Side-chain substitutions in a minibinder against SufA

The target was SufA from Candidatus Erwinia haradaeae, a member of a protein family involved in iron-sulfur cluster assembly. The site combined a loop near its N-terminus, a strand with the loop leading into it, and a short helical patch.

Target sequence: MPSEKLVSSHSSVPIWKGLTLTHRAAEQISYLLLKEPNIKGVQLDVKTSGCAGLSYTMNLVKEVSKDVLMFSRNRACVFVPLKAMPYIDGTEVDYVNIGLNQVFKFNNPLANQACGCGESFSVE

The starting design, a helical minibinder of 70 residues: PSEPRRFMAAMSPEQRRRFREEARVLASGEREAVRRQLRRQGMLPTLAERMIAMLAEYIRERRARGRLFQ

Predicted structure:
Amino acid sequence: MPSEKLVSSHSSVPIWKGLTLTHRAAEQISYLLLKEPNIKGVQLDVKTSGCAGLSYTMNLVKEVSKDVLMFSRNRACVFVPLKAMPYIDGTEVDYVNIGLNQVFKFNNPLANQACGCGESFSVE
Amino acid sequence: PSEPRRFMAAMSPEQRRRFREEARVLASGEREAVRRQLRRQGMLPTLAERMIAMLAEYIRERRARGRLFQ
């Protein structure tokens, strides 16, 4: 009787939880895509930062890079390079007011909340 | 370091467990099932094939070291 237990325990777990977009983030990204012709979506990546290790980058892209995952809500498309996934898997992308500005906010369960600059984060 | 080792070094313990589980499914001969799961996670076809290659390299490395459960 080994088959039913082994099959049910190992065959369905995805490597990545994936990214989600709040309604506000999806609306803002959709708006940005409408303003620029030929934009395919927003690429969310990470880069090294001198202060905390990593920072988020968001760029509008006309061409979808190879080696990306795609996450969408309505018309909003977010692309994430595979190499970035270990650092940002599970992130909720939000769009919020901070003072007089409206900015994207990244609710990343892997990030160290003690990052001093607010735009940088570290893992582990 | 090999590509799978570098990739896994950035992962959390939970992410590594999921990677290893997918490798185990690939090692059992279920290549199409692995491909379908990767595609459902949002991977475009080219990335799904690269991930399968990385999983396969991981399997070869673990077997060579005598550490992968067969």

All structures and binding effects described here were predicted computationally, and none is an experimental finding. Each candidate was made from the best design so far, the incumbent, and compared with it. Substitutions always refer to the binder.

1. Q41->M, in helix 3, made predicted binding far weaker. The glutamine had rested against target P14 and I15 and hydrogen-bonded to the backbone of I15 and W16. Methionine has no amide to make those bonds, which may explain why the candidate could not be placed reliably.

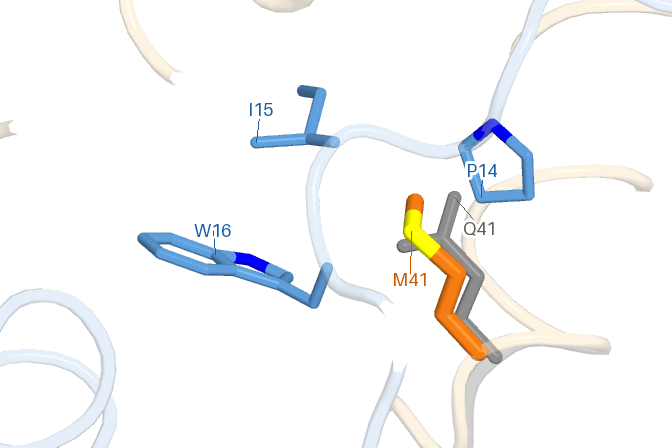
Q41->M beside target P14, I15 and W16, with the old side chain gray, the new one orange and target residues blue. In every panel, a dashed line is a polar contact in that particular model; the text goes by what most predictions agree on, which may be fewer bonds.

2. E21->D/L47->N ranked far worse, with no dependable binding geometry. In helix 2, E21 had touched target H10; in helix 4, L47 had nestled among target D67, V68, L69 and L82. A polar asparagine probably suited that largely hydrophobic patch poorly, though neither substitution was tested alone.

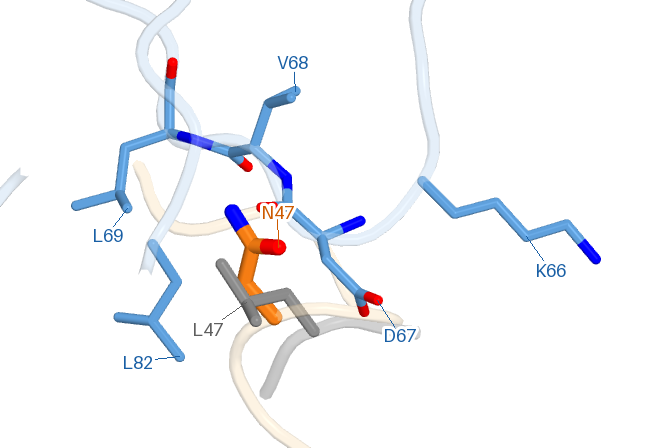
L47->N, laid onto the earlier design's pose, among target D67, V68, L69 and L82.

3. With L44->I, predicted affinity decreased. This residue, in the loop before helix 4, had only grazed target V64 and V68, whereas isoleucine packed against K66 and V68. Closer contact did not explain the loss; branching near the backbone may have suited the loop less well.

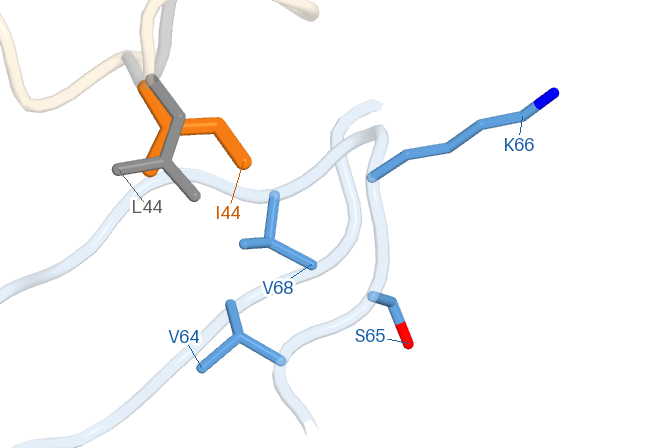
L44->I near target V64, K66 and V68.

4. Q37->D/L44->T ranked worse. Q37, in helix 3, had skimmed target S12, V13 and P14, and binder L44 had been similarly peripheral. The candidate's placement was uncertain, so its contacts could not show which substitution was responsible.

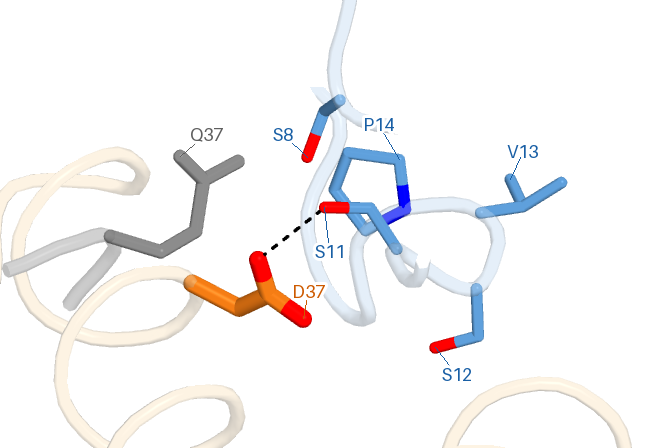
Q37->D beside target S12, V13 and P14.

5. E21->A improved the modelled interface and gave a new incumbent. The glutamate had leaned on target H10, while alanine made no lasting contact. That contact was evidently dispensable, and the gain may have come from alanine's preference for helices.

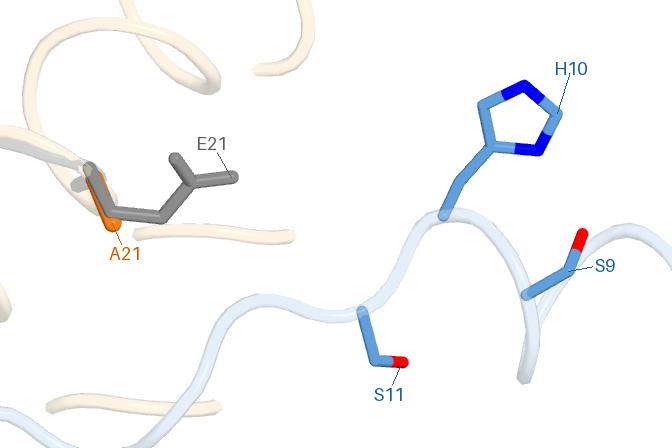
E21->A near target S9, H10 and S11.

6. Predicted binding became far stronger with Q37->S, which was carried forward alongside A21. In the incumbent, the glutamine had lain against target S12 and hydrogen-bonded to its backbone; serine only brushed S12 and P14. A smaller side chain perhaps gave the target loop room to settle, outweighing the lost bond.

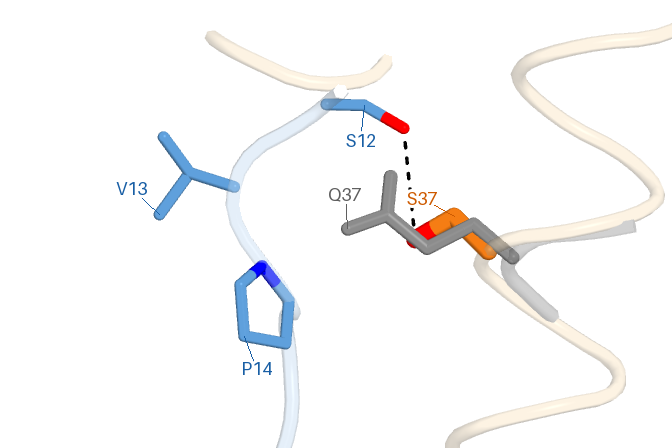
Q37->S next to target S12, V13 and P14.

7. R18->L, in helix 2, lowered predicted affinity. Arginine had packed against target P14 and I15, close to the like charge of K17. Leucine removed that possible repulsion and touched target V13 and I15, but arginine's reach or compatibility with water may have mattered more.

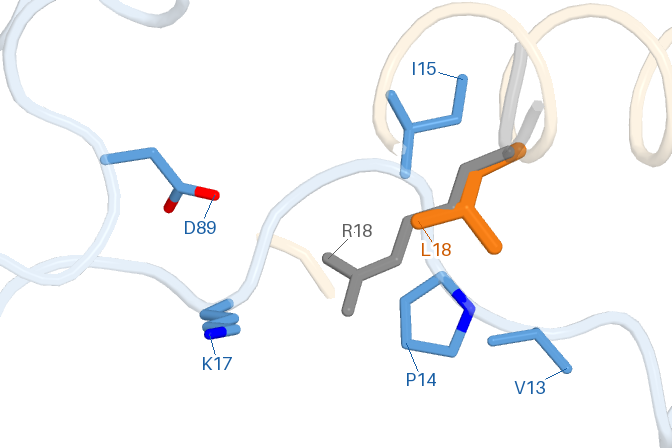
R18->L with target V13, P14, I15 and K17.

8. The modelled interface deteriorated sharply with E22->W/E30->S. In helix 2, E22 had hydrogen-bonded to target S12 and touched I15. Tryptophan spread over target S11, S12 and I15 and bonded to the V13 backbone, while binder loop position 30 lost a faint contact with target H10. Binder L44 gained packing against target V68, but binder Q15 lost its bond to the target P86 backbone. The bulky ring may have shifted the binder, although its effect was not isolated.

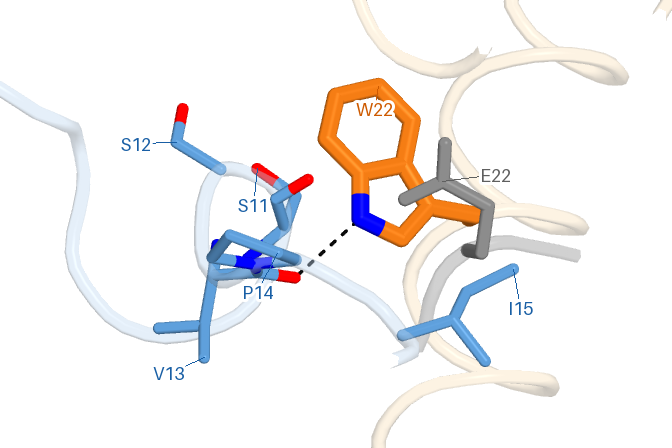
E22->W beside target S11, S12, V13 and I15.

9. On its own, L44->T ranked worse. Light contacts with target V64 and V68 became light contacts with K66 and V68. Elsewhere, binder M11 reached target P86, and binder Q15 lost its packing against target W16. Threonine branches near the backbone as isoleucine does, again suggesting that this loop preferred leucine's shape.

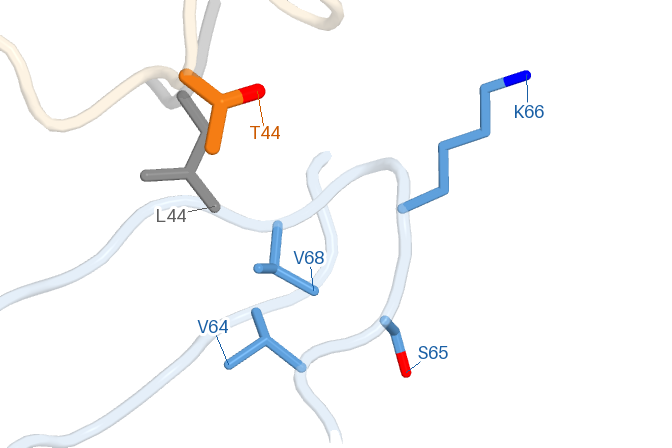
L44->T near target V64, K66 and V68.

10. E22->D greatly decreased predicted affinity. Aspartate kept the charge and the contact with target I15 but lost the hydrogen bond to S12. Binder Q15 again lost its bond to target P86. New packing by binder A10 and Q41, on target Y87 and I15 respectively, did not compensate, nor did separating binder R18 from target K17. Side-chain length seemed to matter here.

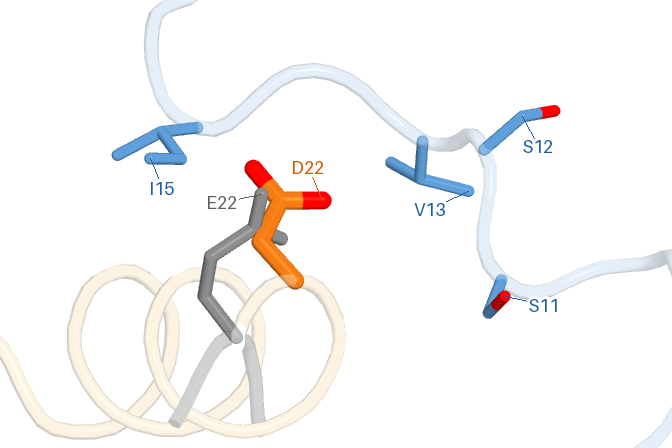
E22->D with target S12, V13 and I15.

11. F7->L/T46->A strengthened predicted binding, and both substitutions joined the incumbent. In helix 1, leucine kept phenylalanine's contact with target L82 but gave up W16. In helix 4, alanine sat against target K66, which threonine had scarcely reached, and binder L44 gained packing against target V68. Smaller side chains may have allowed a closer fit, but the credit could not be divided.

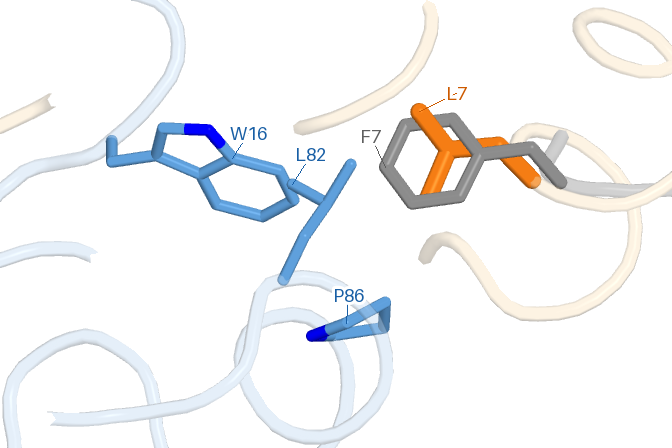
F7->L near target W16, L82 and P86.

12. A10->Q, in helix 1, left the ranking essentially unchanged, and alanine was retained. Alanine had touched target P86 and Y87, whereas glutamine touched only P86. The position apparently had room for a longer polar residue without benefiting from it.

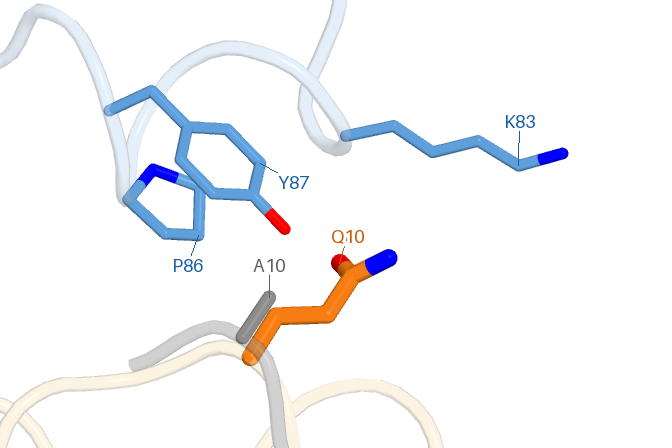
A10->Q beside target P86 and Y87.

13. With L38->I/M43->D, predicted binding was far weaker, and no reliable arrangement emerged. L38, in helix 3, had made only glancing contact with target I15, while M43, in the following loop, had covered target L69. Putting a charge against that leucine was a plausible cause, though isoleucine could also have disturbed the helix.

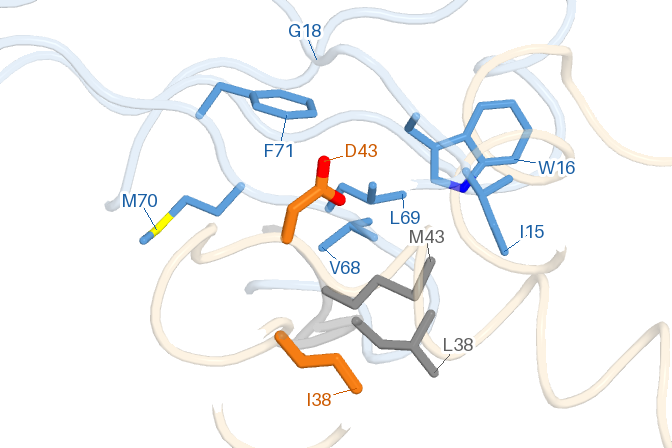
L38->I/M43->D, laid onto the earlier design's pose, near target I15, W16, L69 and M70.

14. R18->Q/Q41->Y ranked far worse and could not be positioned with confidence. Binder R18 had stretched across target V13, P14, I15 and K17, and binder Q41 had bonded to the target backbone at I15 and W16. The result echoed the first candidate, suggesting a need for the amide at position 41, but losing the arginine may have contributed.

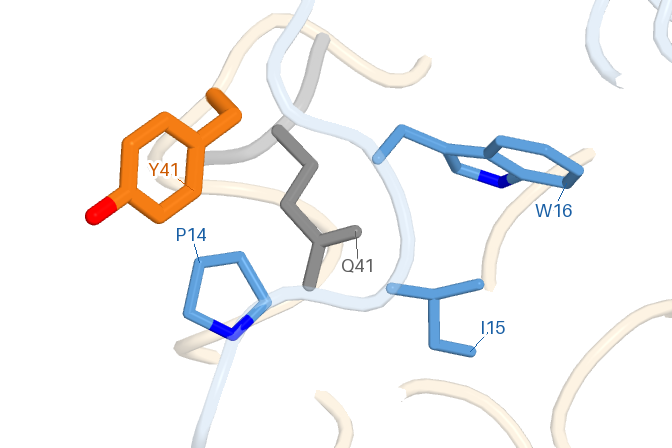
Q41->Y, laid onto the earlier design's pose, with target P14, I15 and W16.

15. E14->D/L38->D caused a large deterioration in the modelled interface, leaving the binder's placement unresolved. E14, in helix 2, had hardly met target K17, and binder L38 had only grazed target I15. Such slight contacts explained little; a charge replacing leucine may instead have upset the binder's own packing.

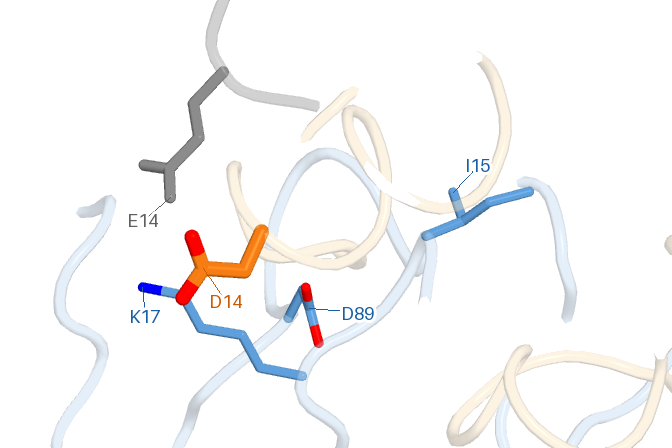
E14->D near target I15, K17 and D89.

16. Predicted affinity stayed about level with E22->Q, so the incumbent kept its glutamate. Both side chains lay against target I15, and glutamine added a hydrogen bond to the V13 backbone. Taken with the aspartate and tryptophan candidates, this suggested that size mattered more than charge here.

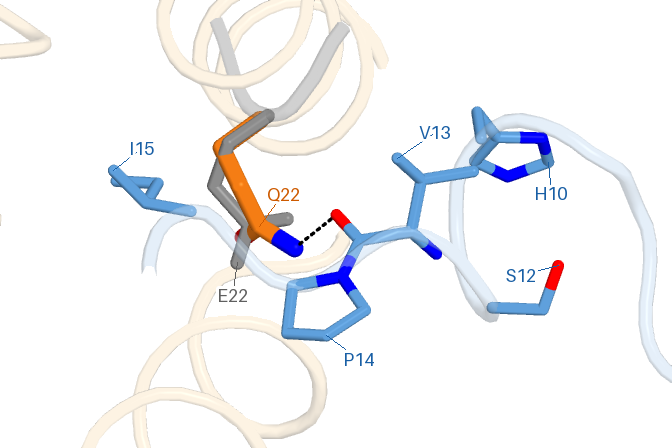
E22->Q beside target S12, V13 and I15.

17. L7->H weakened predicted binding. Histidine kept the contact with target L82 and restored one with W16, but its polar ring was probably a poorer match than leucine for this hydrophobic surface.

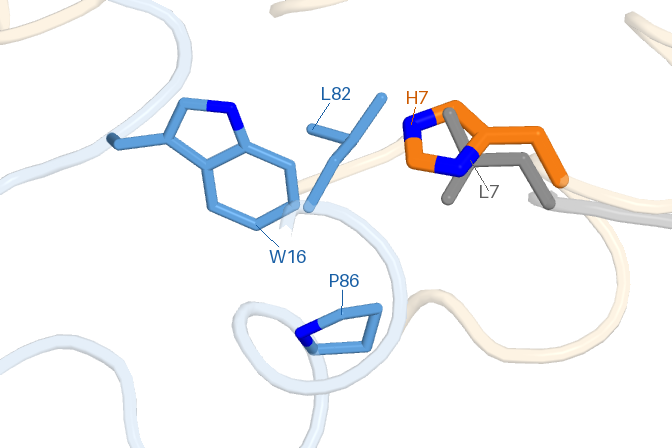
L7->H with target W16, L82 and P86.

The best design overall was candidate 11, which carried F7->L/E21->A/Q37->S/T46->A. It ranked far better than the start, and its interface was predicted with confidence.

Its sequence: PSEPRRLMAAMSPEQRRRFRAEARVLASGEREAVRRSLRRQGMLPALAERMIAMLAEYIRERRARGRLFQ

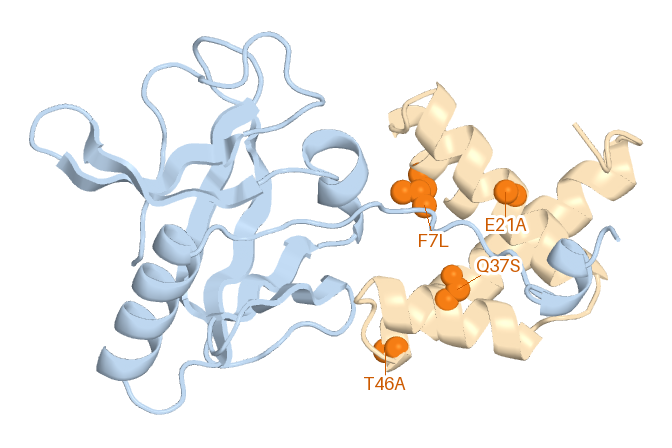
The whole final complex, with the target pale blue, the binder pale orange and the side chains that differ from the start as orange spheres.

The predictions favored a binder that combined hydrogen bonds to the target's backbone with hydrophobic packing. In the best design, binder Q41 bonded to target I15 and W16, binder Q15 to target P86, and the backbone of binder G42 to target M70. Binder L7, M43, L47 and M51 together covered target V68, L69 and L82, while binder M11 met target W16 and binder R50 formed a salt bridge with target D67. Of these binder residues, M11, Q15, G42, R50 and M51 were never varied, so their roles rested on modelled contacts alone.

Around that core, the predictions favored small binder residues at 21 and 37, leucine at 7 together with alanine at 46, arginine at 18, leucine at 44, and glutamate or glutamine at 22. They argued against replacing Q41, shortening E22, placing histidine at 7 or branching near the backbone at 44. Paired substitutions also cautioned, less directly, against bulk at 22 and polar or charged residues at 38, 43 and 47. Added contacts alone were a poor guide to stronger predicted binding.